# Redesigning a minibinder for a bS18 N-acetyltransferase

The target is [ribosomal protein bS18]-alanine N-acetyltransferase from a Cloacimonadota bacterium.

Target sequence: MLTFRGIRKGDIERIVELEALCFEDPWPAEAFEIPDYQFSYVALEGDLIIGYIINIVALDEASIASIGIHPDFQRRGYASKLLRHTLRMFKEVGICKVFLDVRPSNRAARNLYLKHGFRYLGVRKGYYQSPPEDALVMAKIEGNNEIL

Starting minibinder: SKIRAVIDFLRRIALRLAKRNGIDIDIDEDDDDPEEAFDELKDVVKLFPPLRPYLKLLEKLIEAQ

Every structure and outcome here is a computational prediction, and none comes from an assay.

## Round 1: K2R + R12M

K2R + R12M likely disfavors complex formation, by a wide margin. In the starting binder, Lys2 in the N-terminal loop rests against target Trp27, while Arg12 on helix 1 forms a salt bridge with target Glu61 and touches Phe99. The variant cannot be placed reliably on the target. Methionine cannot keep that salt bridge, a plausible cost, but either substitution could be responsible. The starting sequence remains the working design.

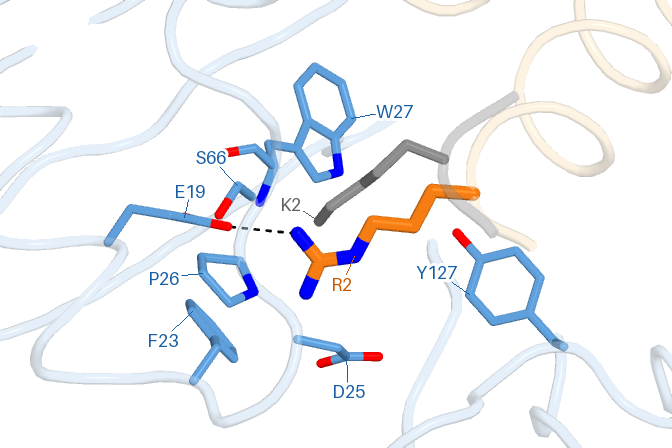
K2R near target Asp25, Trp27 and Tyr127, with the old side chain in gray, the new one in orange and target residues in blue. The close-ups each come from a single predicted structure, whose polar contacts are dashed; the description keeps to bonds found in a majority of the models.

## Round 2: L17F + K19P

With L17F + K19P, modelled binding drops sharply. Both positions lie on binder helix 1, where Leu17 meets target Leu59 and Lys19 only grazes target Leu148. No dependable complex emerges for the variant. Proline may disrupt the helix, or phenylalanine may fit poorly against Leu59. Neither is kept.

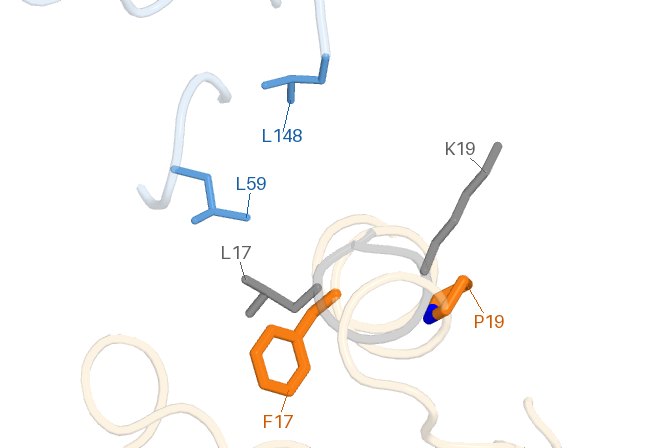
L17F + K19P with target Leu59 and Leu148.

## Round 3: K2T

Once K2T is introduced, the predicted interaction weakens. Threonine replaces the binder's loop lysine that lay against target Trp27, and the binder's placement becomes uncertain. With no trustworthy new contacts, the reason is unclear, and one unfavorable replacement does not show that lysine is required. The working design is unchanged.

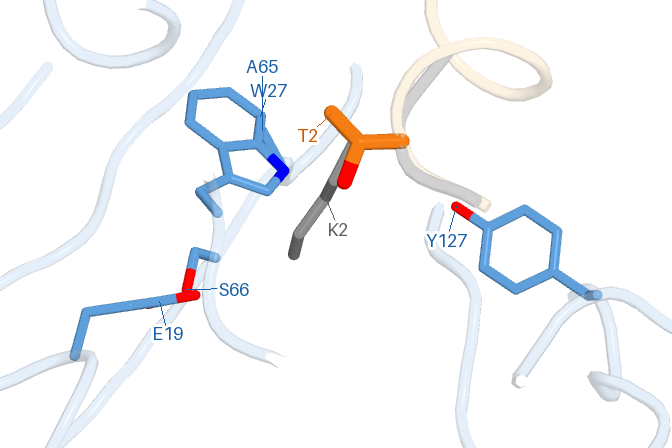
K2T overlaid on the earlier design's pose, near target Trp27, Ala65 and Tyr127.

## Round 4: K2E + Y54I

The K2E + Y54I variant has far lower computed affinity than the working design. Binder Tyr54, on helix 3, lies against target Pro35, Ile56 and Val57 and hydrogen bonds to the Val57 backbone. Isoleucine has neither its ring nor its hydroxyl, while glutamate reverses the charge at binder position 2. The variant has no convincing placement to help separate these effects, and it is discarded.

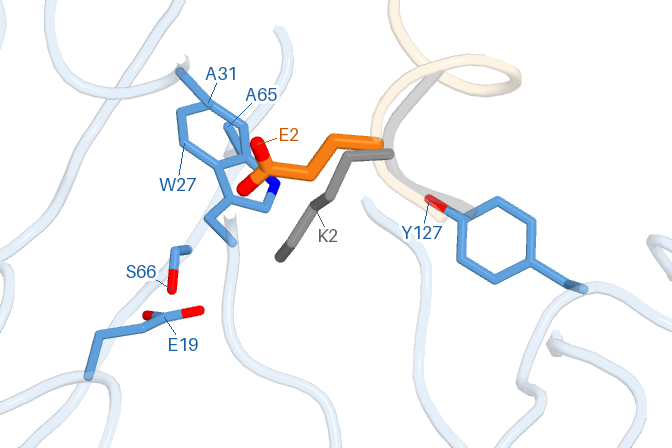
K2E overlaid on the earlier design's pose, near target Glu19, Trp27 and Tyr127.

## Round 5: P53M + K60V

In this binder, P53M + K60V boosts predicted binding. On helix 3, Met53 keeps proline's contact with target Pro35 and also reaches Asp36. Binder Val60 gives up lysine's salt bridge with target Glu33 and settles against Glu30, Ala31 and Ile34 on a target helix.

Nearby, binder Lys56 picks up target Ile34, and binder Leu57 meets target Trp27 as binder Lys2 leaves it. Broader nonpolar packing seems to outweigh the lost charge pair, though the credit cannot be divided. Both substitutions enter the working design.

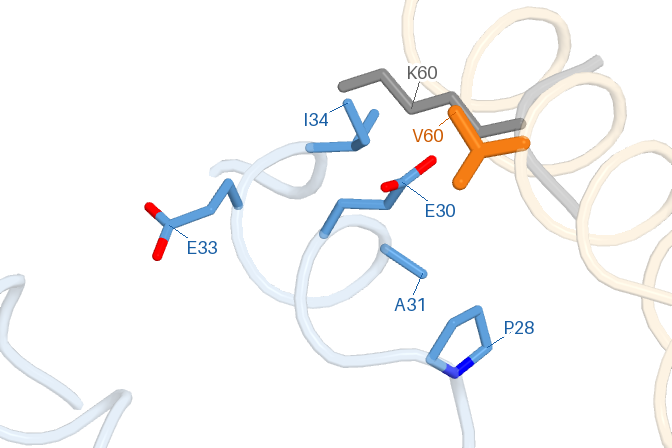
K60V with target Glu30, Ala31, Glu33 and Ile34.

## Round 6: I13K + Y54L

I13K + Y54L likely disfavors complex formation strongly. Binder Ile13, on helix 1, nestles against target Ala58, Leu59 and Glu61, and binder Tyr54 holds the target strand at Ile56 and Val57. The variant's position is unresolved. Lysine would bring a charge into a packed spot, and leucine cannot make tyrosine's side-chain hydrogen bond, so both may hurt. The pair is dropped.

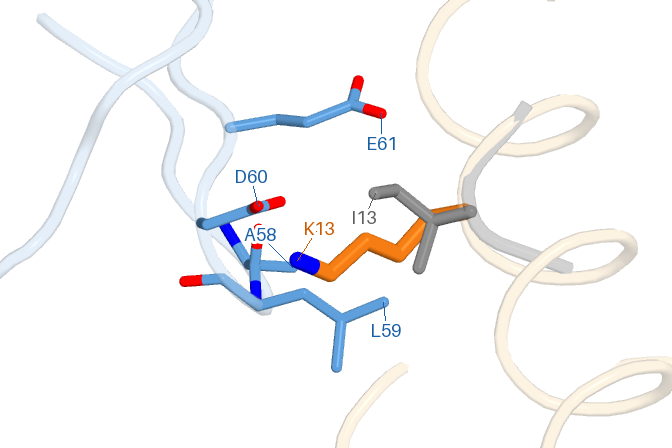
I13K overlaid on the earlier design's pose, beside target Ala58, Leu59, Asp60 and Glu61.

## Round 7: L57I

With L57I, binding falls, according to the model. On binder helix 3, Leu57 touches target Trp27, Ala31 and Ile34. Isoleucine keeps Trp27 and Ile34 but trades Ala31 for Pro35, and binder Lys2 returns to Trp27. Leucine and isoleucine are equal in size, so shape is the likely issue: branching closer to the backbone may suit this surface less well. Leu57 stays.

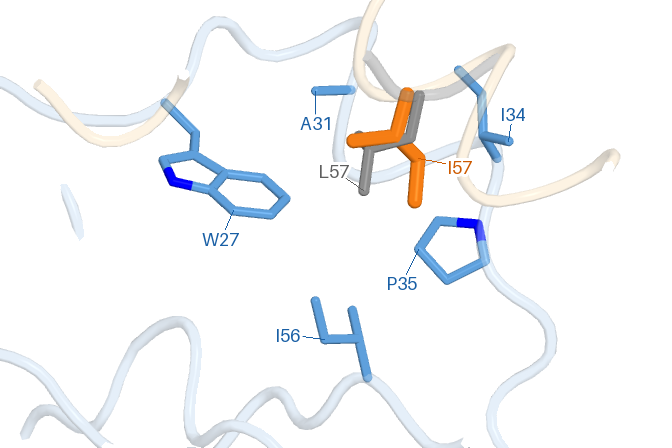
L57I among target Trp27, Ala31, Ile34 and Pro35.

## Round 8: A5L

Once A5L is introduced, the modelled interaction strengthens. Binder Ala5, early in helix 1, only brushes target Asp101, Arg124 and Tyr127. Leucine reaches Ile56, Ser63 and Ala65 on the target's strands, and its backbone hydrogen bonds to Tyr127. Binder Arg12 also gains a hydrogen bond to target Ser63. The larger nonpolar side chain appears to fill space that alanine left empty. A5L joins the working design.

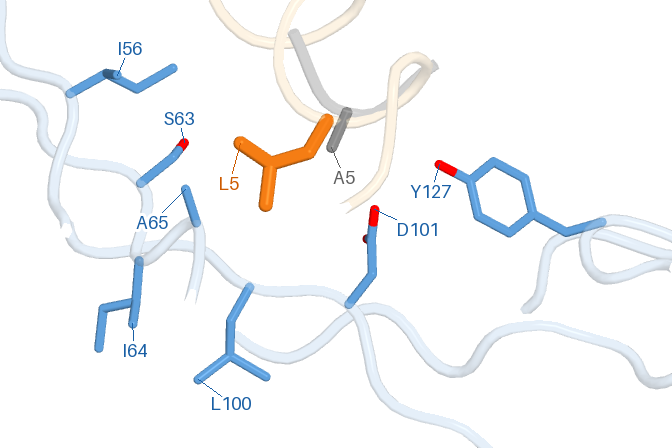
A5L with target Ile56, Ser63, Ala65 and Tyr127.

## Round 9: I13V + R16Y

The I13V + R16Y variant falls far below the working design in predicted affinity. On binder helix 1, Val13 keeps isoleucine's target partners, Ala58, Leu59 and Glu61. Binder Tyr16 still touches target Leu59 but lacks arginine's salt bridges to Asp60 and Glu61, and binder Arg12 now sits near the similarly charged target Arg124.

The lost bridges are the most visible change, but they need not be the cause. A looser fit from valine or an awkward tyrosine ring could also explain the result. Neither substitution is kept.

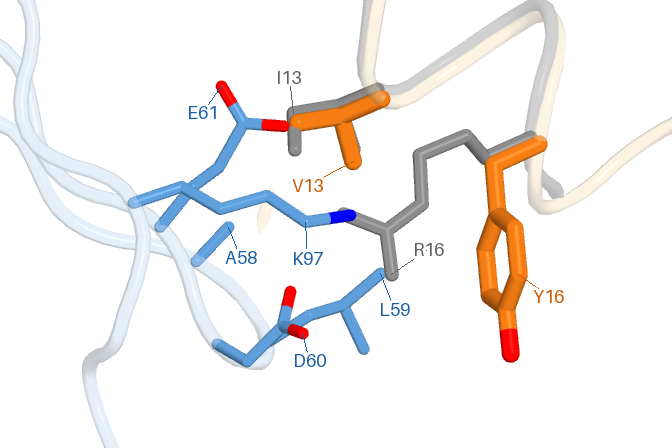
I13V + R16Y with target Ala58, Leu59, Asp60, Glu61 and Lys97.

## Round 10: L17W + Y54M

In this binder, L17W + Y54M greatly reduces expected binding. Despite its size, binder Trp17 finds no stable partner where leucine touched target Leu59. Binder Met54 retains target Ile56 but loses both the packing and the hydrogen bond at Val57. Binder Phe9 gains target Ala62, while binder Leu61 slips off target Trp27. Both binding helices seem to lose some grip, and the working design stands.

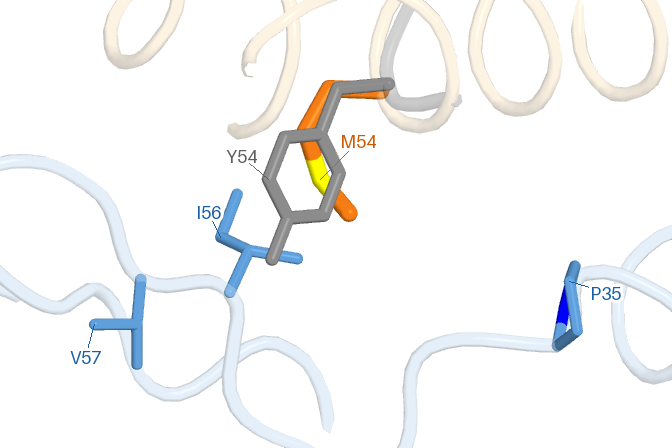
Y54M beside target Pro35, Ile56 and Val57.

## Round 11: K56R

K56R likely leaves complex formation about the same. On binder helix 3, lysine and arginine alike only skim target Ile34, so a swap that conserves charge plausibly matters little. Binder Arg4 gains a hydrogen bond to the backbone of target Lys125, with no evident benefit. Lys56 stays.

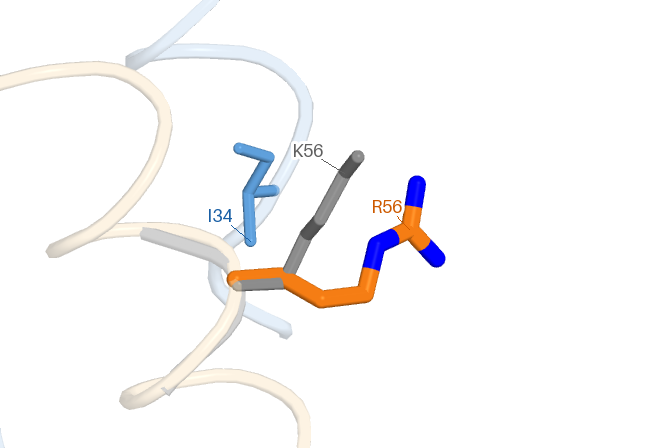
K56R next to target Ile34.

## Round 12: V6Y + M53K + L61N

With V6Y + M53K + L61N, computed binding drops steeply. On binder helix 1, Tyr6 presses on target Ile56, which valine hardly reached. Binder Lys53 keeps target Pro35 and forms a salt bridge with Asp36, and binder Lys2 hydrogen bonds to the target Ala65 backbone.

On helix 3, however, Asn61 loses leucine's packing against target Trp27 and Pro28, and binder Leu57 also leaves Trp27. Uncovering that nonpolar patch may cost more than the new contacts return, though no substitution is tested alone. All are discarded.

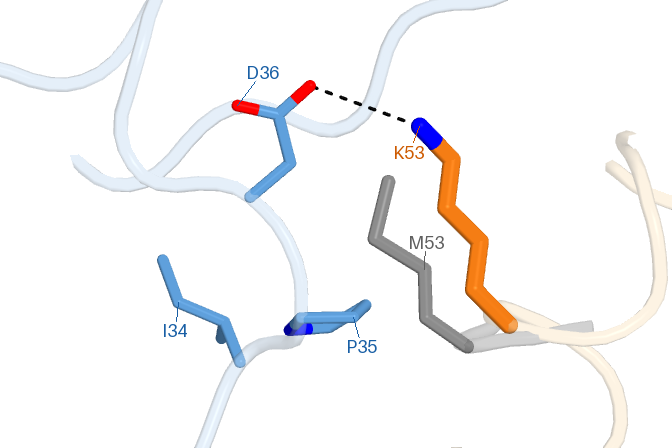
M53K with target Ile34, Pro35 and Asp36.

## Round 13: Y54R + L61V

Once Y54R + L61V is introduced, the predicted interaction weakens greatly. Binder Arg54 keeps target Ile56 and the Val57 hydrogen bond and adds a salt bridge to Asp36, but no longer packs against Val57. The shorter binder Val61 holds target Trp27 and misses Pro28.

Elsewhere, binder Leu5 loses target Ile56 and Ala65, and binder Met53 loses target Asp36. The binder may be seated differently, at a cost that polar contacts do not repay. The working design is unchanged.

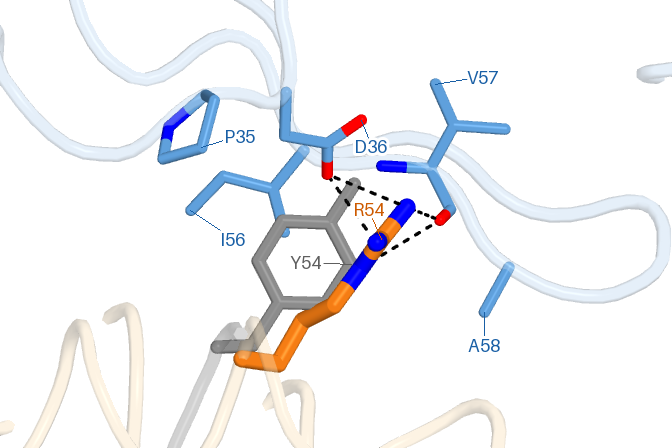
Y54R with target Asp36, Ile56 and Val57.

## Round 14: M53P + Y54H + V60K

The M53P + Y54H + V60K variant has much lower modelled affinity than the working design. It reverses round 5 and also shrinks the ring at binder position 54. Binder Pro53 loses target Pro35 and Asp36, Lys60 merely grazes target Glu30, and His54 keeps only the hydrogen bond to target Val57. Binder Leu61 loses target Trp27 too. The loss of packing along helix 3 is the probable cause, and the variant is set aside.

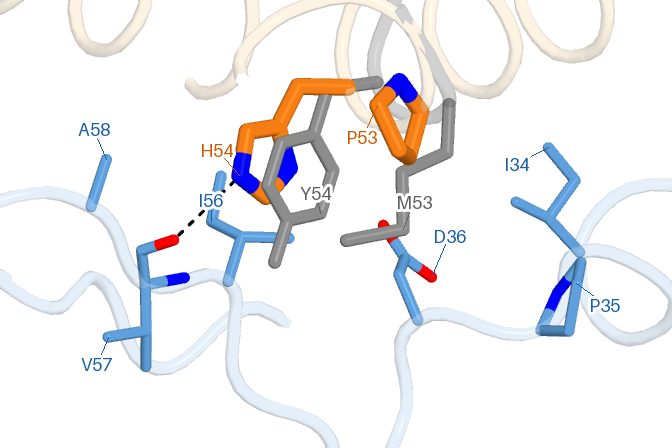
M53P + Y54H near target Pro35, Asp36, Ile56 and Val57.

## Round 15: K2G + R4W + E40A

In this binder, K2G + R4W + E40A improves predicted binding. Binder Lys2 had only glancing contact with target Trp27 and Tyr127, whereas Gly2 makes a backbone hydrogen bond to Tyr127. On helix 1, Trp4 keeps arginine's contact with target Tyr127 and also lies against Arg124. Binder position 40, on helix 2, has no lasting target contact before or after.

Glycine may let the loop approach more closely, and a neutral aromatic ring should suit target Arg124 better than another positive charge. Their separate contributions are unknown, and all three substitutions enter the working design.

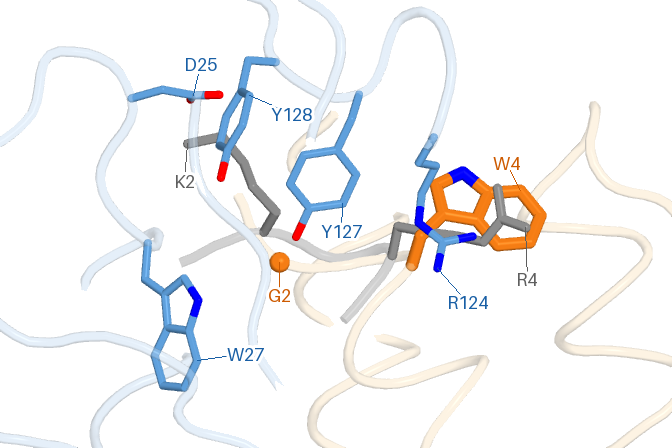
K2G + R4W with target Trp27, Arg124 and Tyr127.

## Round 16: L5M + F9Y + L61I

L5M + F9Y + L61I likely disfavors complex formation severely. In the working design, Leu5 fits among target Ile56, Ser63, Ala65, Leu100 and Asp101. A helical turn away, binder Phe9 covers target Ile56, Val57 and Ala58, while binder Leu61 covers target Trp27 and Pro28.

The variant yields no reliable complex, so contacts cannot identify the cause. Each swap looks mild, but snug sites may not tolerate a new shape or an added hydroxyl. None is kept.

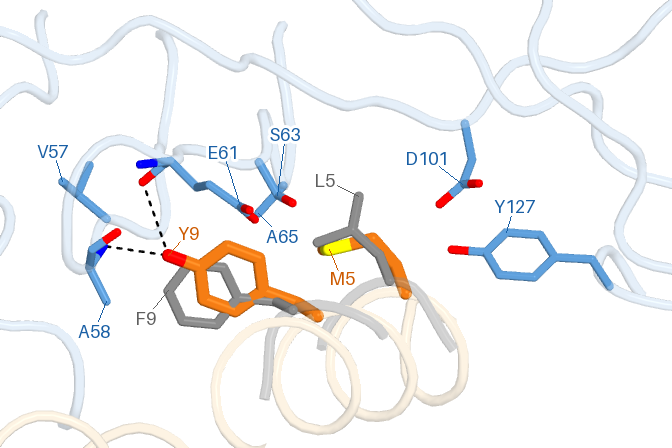
L5M + F9Y near target Val57, Ala58, Ser63, Ala65 and Asp101.

## Round 17: R16E + F38Y

With R16E + F38Y, modelled binding holds roughly steady. Binder Glu16 still rests on target Leu59. It loses the salt bridges to target Asp60 and Glu61, but also removes a positive charge from beside target Lys97, which may compensate. Binder position 38, on helix 2, makes no consistent target contact either way.

Those bridges therefore look dispensable, which makes their loss alone a weak explanation for round 9. The working design keeps Arg16 and Phe38.

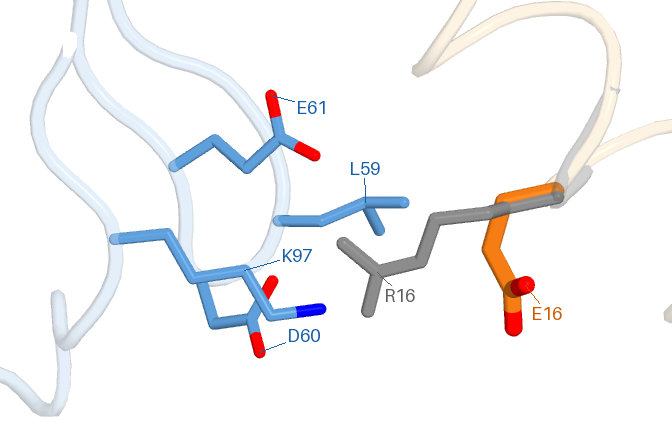
R16E with target Leu59, Asp60, Glu61 and Lys97.

## The final design: K2G + R4W + A5L + E40A + P53M + K60V

The best design is the one from round 15, which carries forward the substitutions of rounds 5 and 8. It is predicted to bind far better than the starting minibinder, and its interface is modelled with confidence.

Final sequence: SGIWLVIDFLRRIALRLAKRNGIDIDIDEDDDDPEEAFDALKDVVKLFPPLRMYLKLLEVLIEAQ

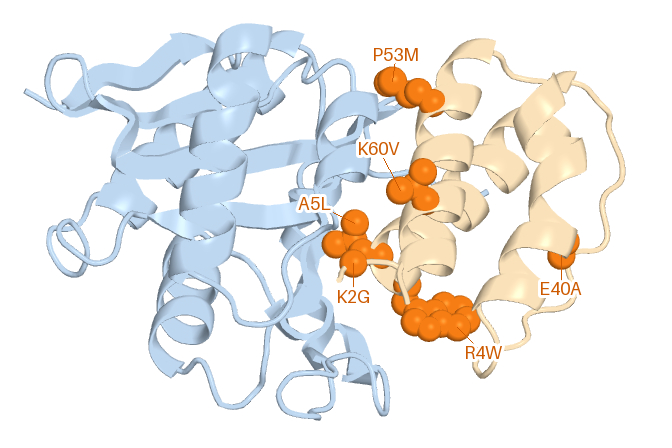
The whole final complex, with the target in pale blue, the binder in pale orange and side chains that differ from the start as orange spheres.

## What this target wants from a binder

The predictions favor well-fitted nonpolar packing from binder helices 1 and 3. On helix 1, the clearest evidence is for leucine at position 5, reaching into the target's strands. Binder Phe9, Ile13 and Leu17 continue that surface along target Ile56 to Leu59. Alongside them, binder Asp8 pairs with target Arg124, and binder Arg12 with target Glu61. Near target Tyr127, the favored design combines glycine at binder position 2 with tryptophan at 4.

On helix 3, the predictions favor Met53 and Val60 together, against the target stretch from Glu30 to Asp36, with leucines at binder positions 57 and 61 covering target Trp27. Binder Tyr54 offers both a ring for target Ile56 and a hydrogen bond for the Val57 backbone. Every variant replacing binder Tyr54 or Leu61 fares far worse, although each also carries other substitutions.

The predictions argue against isoleucine at binder position 57 and, less directly, against proline within helix 1 or polar side chains at positions 13 and 61. They also discourage trading packing for charge pairs: new salt bridges to target Asp36 do not rescue variants that lose nonpolar contact, while those from binder positions 16 and 60 can be lost in variants expected to bind about as well or better.